Side-chain substitutions in a minibinder against a bacterial ferritin-like protein

The surface covered by the binder was formed by helices and an adjoining loop of a bacterial ferritin-like diiron domain-containing protein. It combined aromatic and aliphatic side chains with charged and polar ones. The binder was a 63-residue miniprotein that faced this surface with its first and second helices. All structures and binding effects described here were computed, and none were measured.

Target sequence: MKRKGAQIVDIKIDELIRDLNSALAAEALAAYRYKLLSKMASGINSEPIAKIFEEMSDHEWKHVSSFMERILQLEGTPITNTSDWPKYSYSTYKEPPKDPSDLEKMIRDSIEDERAAIEFYNNLYKKTQHTDPVTALMVQEILADEVEDEDKLLRLLGE

Starting binder sequence: MKTKREAFEEMAESLARNMEASTDAEERAFLLWFIGQFADESPAIAARYEELKRGFDEWLRRQ

Predicted starting complex, target first:
Amino acid sequence: MKRKGAQIVDIKIDELIRDLNSALAAEALAAYRYKLLSKMASGINSEPIAKIFEEMSDHEWKHVSSFMERILQLEGTPITNTSDWPKYSYSTYKEPPKDPSDLEKMIRDSIEDERAAIEFYNNLYKKTQHTDPVTALMVQEILADEVEDEDKLLRLLGE
Amino acid sequence: MKTKREAFEEMAESLARNMEASTDAEERAFLLWFIGQFADESPAIAARYEELKRGFDEWLRRQ
């Protein structure tokens, strides 16, 4: 290990890199899914909902870049074969609803995904808060984005 | 040691292979869009995206 920034990390690096790659895969699938939802959404109320999914897709894609950078800083190997995303993701990819006008199902399924992300990132923060403050800071910022996204989706349902 | 640029270039090429293997126009269109999300990470990806976009337009004409 050549980097001082990696040498100061006080957690098993192999386990950390597995968690970061799991997050990378999940974020990539989420970015893909949210973009698809933004294009599929149809019906009288679909325009503001499609806009929210588009914004969420852009945010998730920025998270992929953040995880990629951190893995490389830790001298790890990021997942780059996109066929590996379902294998390594901490969450299961959900197919969009067959009915593109079923906006409520799109929103409720997405809330489930945001909640899985919140739980995963809360746990990753706890693992890193005293052992890898650089990762902890990044994860805290990403967790805040996921919390905001859950809140936005709940407000769309009036909840 | 692989750079962030090289990692994204590999990921973009993985998506490109999946796109070129697909016979579904909607799947090809989404994979092309997804590759476009990487264009700011590398000039090579931006160039690859434009090449794939032209190839997709040609492929559509043959369908």
């Amino acid at each position: 290990m050549k980097r001082k920034g990696a040498q100061i990390v006080d957690i098993k690096i192999d386990e950390l890199i597995r968690d970061l790659n799991s997050a990378l895969a999940a974020e990539a699938l989420a970015a893909y899914r949210y973009k698809l939802l933004s294009k599929m959404a149809s019906g009288i109320n679909s325009e503001p909902i499609a806009k929210i999914f588009e914004e969420m897709s852009d945010h998730e894609w920025k998270h992929v870049s953040s995880f990629m950078e951190r893995i490389l800083q830790l001298e790890g190997t990021p997942i780059t074969n996109t066929s590996d995303w379902p294998k390594y993701s901490y969450s299961t990819y959900k197919e969009p609803p067959k009915d593109p006008s079923d906006l409520e199902k799109m929103i409720r399924d997405s809330i489930e995904d945001e909640r899985a992300a919140i739980e995963f990132y809360n746990n990753l923060y706890k693992k890193t808060q005293h052992t890898d403050p650089v990762t902890a800071l990044m994860v805290q910022e990403i967790l805040a984005d996921e919390v905001e996204d859950e809140d936005k989706l709940l407000r769309l349902l009036g909840e | 040691m692989k750079t962030k640029r090289e990692a994204f270039e590999e990921m973009a090429e993985s998506l490109a292979r999946n796109m070129e293997a697909s016979t579904d126009a909607e799947e090809r269109a989404f994979l092309l869009w997804f590759i476009g999300q990487f264009a700011d990470e590398s000039p090579a990806i931006a160039a690859r995206y434009e090449e794939l976009k032209r190839g997709f337009d040609e492929w559509l004409r043959r369908q």

In the starting model, the binder's first helix lay across target Trp61, Ser65, Met68 and Trp85 and formed hydrogen bonds to the loop around Thr80. Its second helix presented aromatic side chains to target Tyr32, Lys35, Leu36 and Trp61. Each variant carried one substitution in the binder and was compared with the baseline, the best design up to that point.

The p.Phe38Lys variant was flagged for a predicted loss of affinity. Phe38, in the binder's second helix, had rested against target Trp61. With lysine there, the complex could not be modeled reliably, so no new contacts could be assigned. A flexible, charged side chain was probably a poor replacement for a phenyl ring beside the tryptophan. Phe38 was retained.

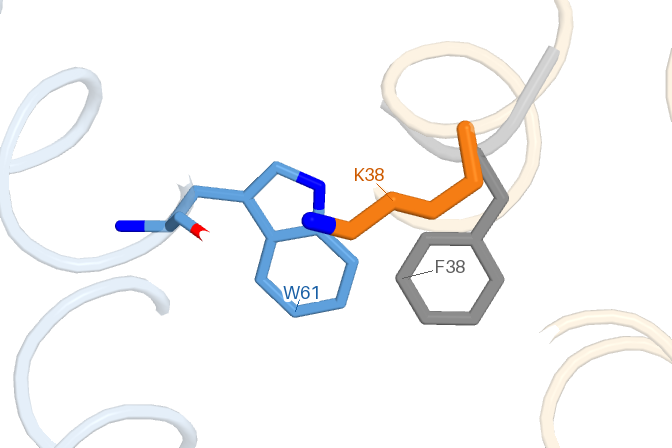
The p.Phe38Lys variant laid onto the baseline pose near target Trp61, with the old side chain in gray, the new one in orange and target residues in blue. Throughout, dashed lines are the polar contacts of just the one model drawn; the text follows the consensus of the predictions, so the two can differ.

For p.Phe30Val, predicted affinity was much higher than that of the baseline. Phe30, also in the second helix, had contacted target Tyr32 and Leu36, whereas valine lay against Tyr32, Lys35 and Lys39. The first helix changed its contacts too. Binder Met11 gained target Val64 and Met68, and binder Leu15 gained Trp61, while the Lys4 hydrogen bond to target Ser65, the Ala7 contact with Met68 and the Phe8 contact with Trp61 were lost. Changes this widespread suggested that the smaller side chain let the whole binder settle into a closer fit. This variant became the baseline.

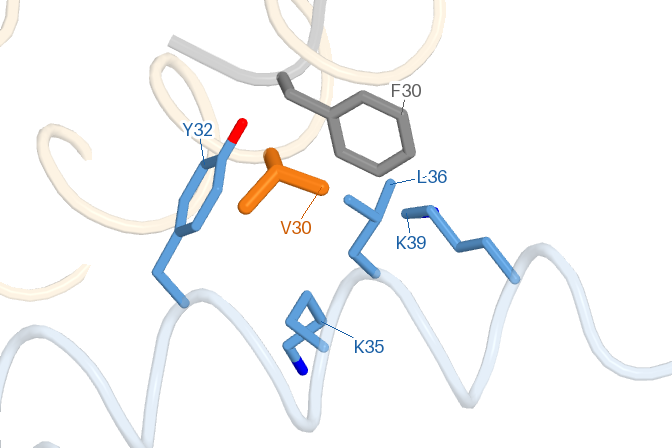
The p.Phe30Val substitution beside target Tyr32, Lys35, Leu36 and Lys39.

Introducing p.Ser14Gln sharply lowered the predicted affinity. From the first helix, Ser14 had formed hydrogen bonds with target Asn81 and Thr82, including the Thr82 backbone. Glutamine touched the same residues without forming these bonds, and binder Met11 lost its contact with target Val64. Although glutamine is polar, its amide probably extended too far to bond where the short serine hydroxyl had. Ser14 was kept.

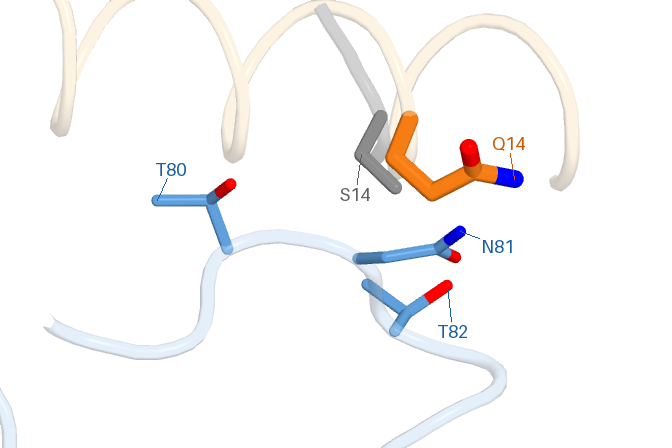
The p.Ser14Gln substitution beside target Thr80, Asn81 and Thr82.

Carrying p.Phe34His, the binder was predicted to be severely impaired relative to the baseline. Phe34, in the second helix, had sat among target Ala31, Tyr32, Lys35 and Trp61. Histidine kept all these neighbors and added a hydrogen bond to Trp61. However, binder Met11 and Leu15 both lost Trp61, and Lys4 no longer lay against target Glu69, while Ala7 gained Met68 and Leu15 gained Trp85. The new bond apparently did not compensate for placing a polar ring in a largely nonpolar site, and the variant was discarded.

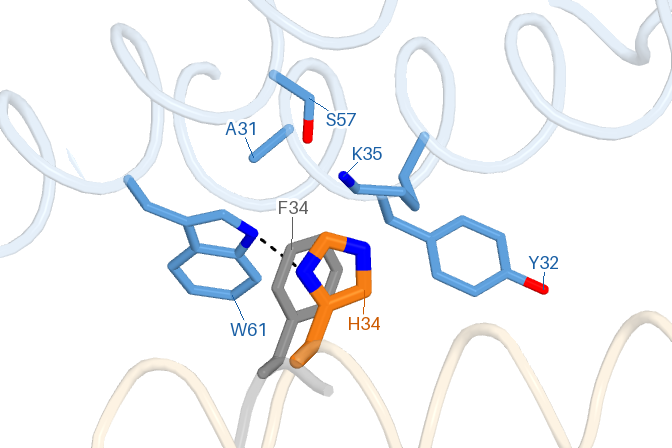
The p.Phe34His substitution among target Ala31, Tyr32, Lys35, Ser57 and Trp61.

When p.Phe34Val was modeled, the complex was strongly destabilized. Of the target residues that had surrounded phenylalanine, valine reached only Trp61. Binder Met11 and Leu15 again lost Trp61, and Met11 also lost Val64, although Ala7, Ser14 and Leu15 picked up contacts elsewhere. Valine was nonpolar but probably too short to fill the space between Tyr32 and Trp61. The baseline was unchanged.

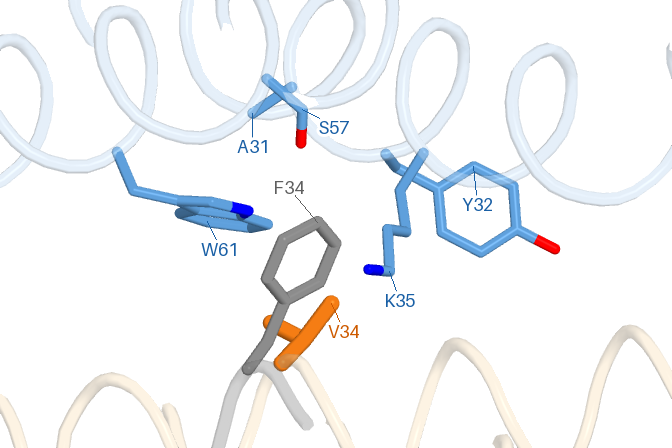
The p.Phe34Val substitution among target Ala31, Tyr32, Lys35, Ser57 and Trp61.

The p.Gln37Gly variant was marked as having little predicted effect on affinity. Gln37, in the second helix, had lain against target Trp61, which glycine only grazed. A hydrogen bond appeared between the backbone of binder Phe34 and Trp61. Either the glutamine contact contributed little or the new bond offset its loss. With no advantage predicted, Gln37 stayed.

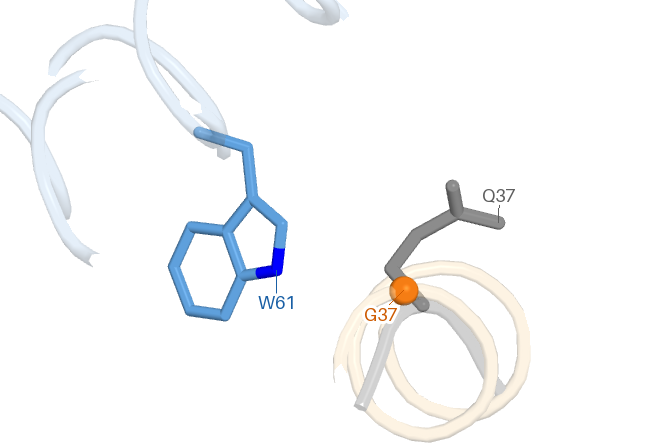
The p.Gln37Gly substitution next to target Trp61.

For p.Glu27Asp, computed affinity was lower than that of the baseline. Glu27, near the start of the second helix, had made only marginal contact with target Tyr32, whereas aspartate formed a hydrogen bond to it. The contacts therefore did not explain the result. Aspartate generally favors helices less than glutamate does, which may have contributed. Glu27 was retained.

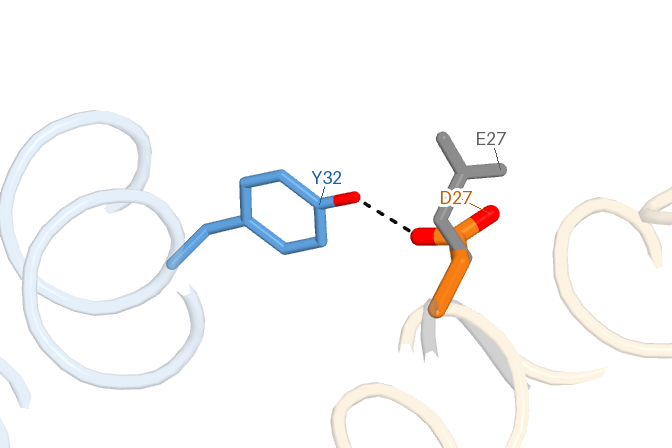
The p.Glu27Asp substitution next to target Tyr32.

Introducing p.Ala7Gly greatly reduced the predicted affinity. The methyl group of Ala7, in the first helix, had rested on target Leu72, while glycine was left with only glancing contact with Met68 and Thr80. Binder Met11 lost target Trp61, and Leu15 gained Trp85. Glycine both removes a nonpolar contact and makes a helix more flexible, and either effect could have loosened this part of the interface. Ala7 was kept.

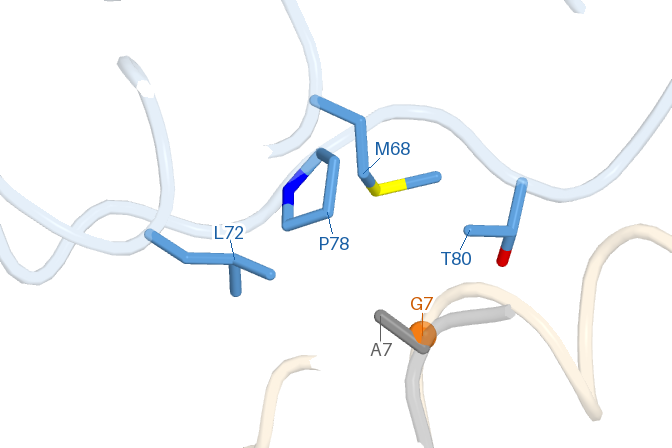
The p.Ala7Gly substitution near target Met68, Leu72, Pro78 and Thr80.

With p.Phe34Leu, the binder was essentially unchanged in predicted binding. Leucine gave up the contacts with target Ala31 and Lys35 but kept Tyr32 and Trp61, and its backbone formed a hydrogen bond to Trp61. Binder Leu15 gained target Trp85, and, unlike in the histidine and valine variants, Met11 and Leu15 stayed on Trp61. Position 34 thus appeared to need nonpolar bulk of sufficient reach rather than an aromatic ring as such. The baseline kept Phe34.

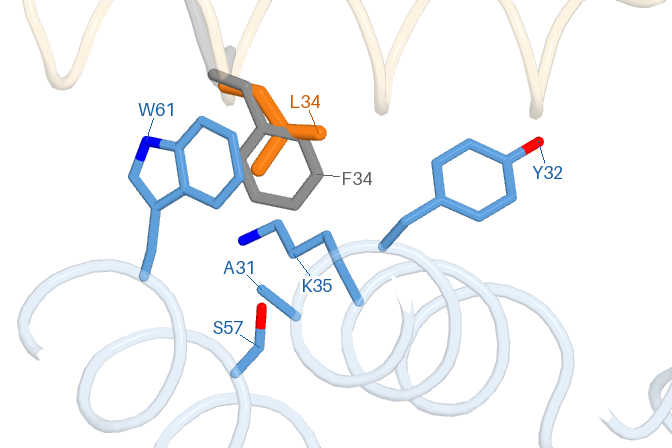
The p.Phe34Leu substitution among target Ala31, Tyr32, Lys35, Ser57 and Trp61.

Modeling p.Glu10Val gave a much less stable complex. Glu10, in the first helix, had both lain against target Thr80 and formed a hydrogen bond to it. Valine kept the contact but could not make the bond. Binder Met1 moved from target Glu75 to Pro78 and Thr80, Ala7 gained Met68, Lys4 no longer lay against Glu69, and Met11 lost Val64. The hydrogen bond had probably helped hold the helix in position along the loop. Glu10 was retained.

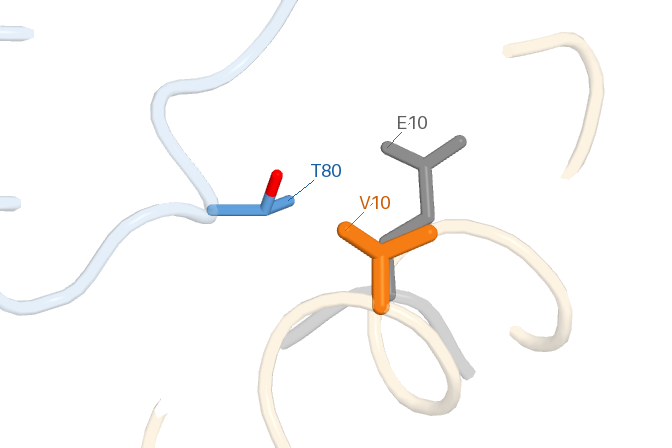
The p.Glu10Val substitution next to target Thr80.

The p.Thr3Met variant registered as about neutral for predicted affinity. Thr3, in the loop at the binder's amino terminus, had only brushed target Leu72, and methionine made no lasting contact with the target. The position seemed too peripheral for a longer nonpolar side chain to matter, and the substitution was not adopted.

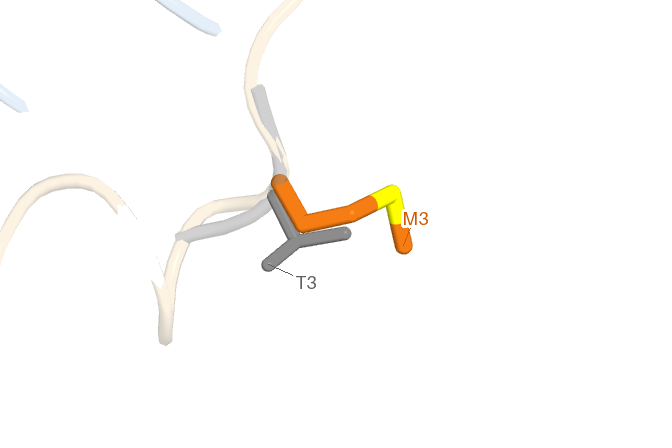
The p.Thr3Met substitution, with no target residue close enough to be drawn.

For p.Phe34Tyr, predicted affinity was far below that of the baseline. Tyrosine formed a hydrogen bond to the backbone of target Ala28 and contacted Ala28, Tyr32, Trp61 and Trp85, but no longer Ala31 or Lys35. As with histidine, binder Met11 and Leu15 lost Trp61 and Lys4 no longer lay against Glu69, while Ala7 gained Met68 and Leu15 gained Trp85. The added hydroxyl probably forced the ring into a different position. Every unfavorable substitution at position 34 thus coincided with Met11 and Leu15 leaving Trp61, suggesting that this residue also governed how the first helix sat. Phe34 remained.

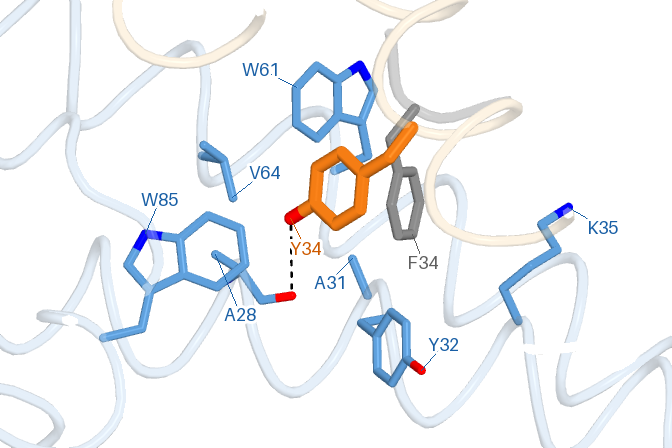
The p.Phe34Tyr substitution among target Ala28, Ala31, Tyr32, Lys35, Trp61, Val64 and Trp85.

Introducing p.Met11Phe caused a large drop in predicted affinity. Met11, in the first helix, had occupied a patch formed by target Trp61, Val64, Met68, Thr80 and Trp85. Phenylalanine touched the same residues, and binder Leu15 shifted from Trp61 to Trp85. These contacts gave little explanation for so large a loss. A rigid ring may have fitted the patch less well than a flexible methionine chain. Met11 was kept.

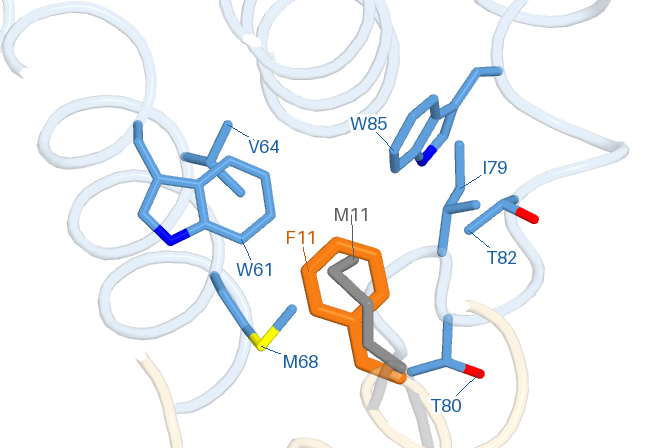
The p.Met11Phe substitution among target Trp61, Val64, Met68, Ile79, Thr80, Thr82 and Trp85.

Carrying p.Ser14Tyr, the binder was predicted to bind far more weakly than the baseline. No dependable arrangement of the complex emerged, so what replaced the serine's hydrogen bonds to target Asn81 and Thr82 was unknown. Together with the glutamine result, this suggested that there was little room for a longer side chain at position 14, even one able to form hydrogen bonds. Ser14 stayed.

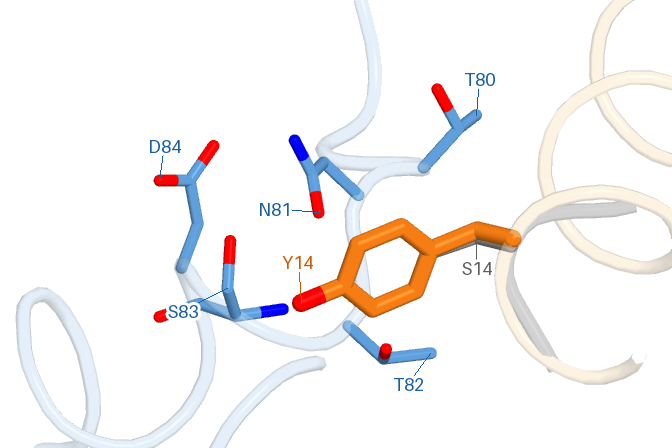
The p.Ser14Tyr variant laid onto the baseline pose near target Thr80, Asn81, Thr82, Ser83 and Asp84.

When p.Lys4Arg was modeled, the complex was stabilized. Lys4, early in the first helix, had formed a salt bridge with target Glu69 and lain against Glu69 and Leu72. Arginine kept only the salt bridge, but binder Glu41 was no longer close to the like-charged Glu69. The gain may have come from relief of that repulsion, or from the guanidinium group pairing better with the carboxylate. This variant, carrying p.Lys4Arg + p.Phe30Val, became the baseline.

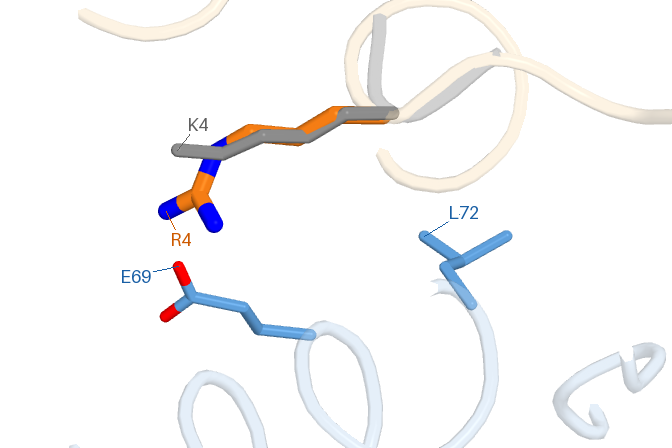
The p.Lys4Arg substitution beside target Glu69 and Leu72.

The p.Trp33Glu variant was flagged for a predicted gain in affinity. Trp33, in the second helix, had lain against target Lys35 and Asp58. Glutamate kept the Lys35 contact and formed salt bridges with both Lys35 and Lys39. In addition, binder Glu27 settled against target Tyr32, and Gln37 formed a hydrogen bond to Asp58. An acidic side chain evidently suited this pair of lysines better than a large aromatic ring did. The substitution was added to the baseline.

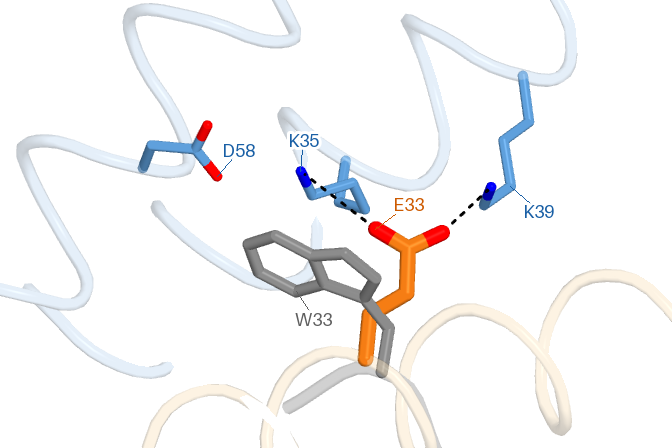
The p.Trp33Glu substitution beside target Lys35, Lys39 and Asp58.

For p.Glu33Asp, predicted affinity was similar to that of the baseline. Aspartate kept the salt bridge with target Lys35 but no longer lay along that side chain, lost the bridge to Lys39 and came close to the like-charged Asp58. The backbone of binder Phe34 gained a hydrogen bond to target Trp61, which may have offset these changes. A negative charge near Lys35 seemed to matter more than side-chain length. Glu33 was retained.

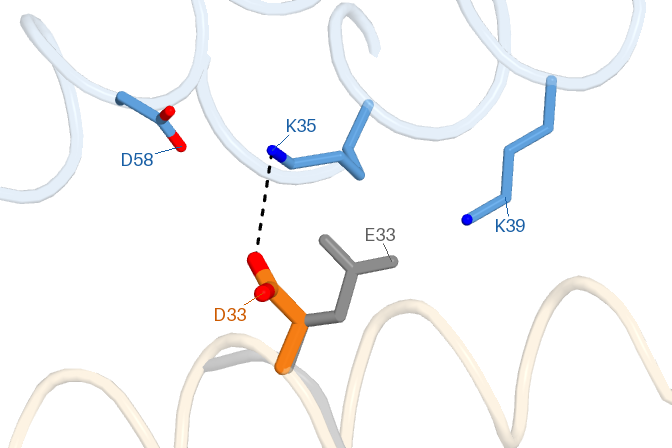
The p.Glu33Asp substitution beside target Lys35, Lys39 and Asp58.

The best design overall carried p.Lys4Arg + p.Phe30Val + p.Trp33Glu. It was predicted to bind much better than the starting design, and its interface was modeled with confidence.

Final binder sequence: MKTRREAFEEMAESLARNMEASTDAEERAVLLEFIGQFADESPAIAARYEELKRGFDEWLRRQ

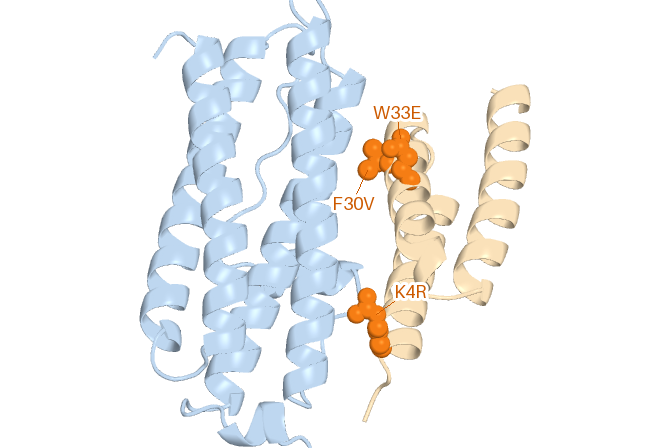
The whole final complex, with the target in pale blue, the binder in pale orange and the side chains that differ from the start shown as orange spheres.

Overall, the predictions favored a closely fitted nonpolar center around target Trp61. It was carried by flexible methionine at binder position 11, phenylalanine or leucine at 34 and phenylalanine at 38, with Phe8 and Leu15 alongside, although those two were not varied. Compact nonpolar residues suited its margins, with alanine preferred to glycine at position 7 and valine to phenylalanine at 30. Around this center, the models favored matched polar partners: glutamate at 10 for target Thr80, a small serine at 14 for Thr82, arginine at 4 for Glu69, and an acidic residue at 33 for Lys35, with glutamate also reaching Lys39. Positions 3 and 37 tolerated the substitutions tried.

The predictions argued against polar rings or a short side chain at position 34, lysine at 38, a rigid ring at 11, longer side chains at 14 and loss of hydrogen bonding at 10. They also cautioned against judging a substitution by a new hydrogen bond alone, since histidine and tyrosine at 34 and aspartate at 27 each added one and still lowered the computed affinity.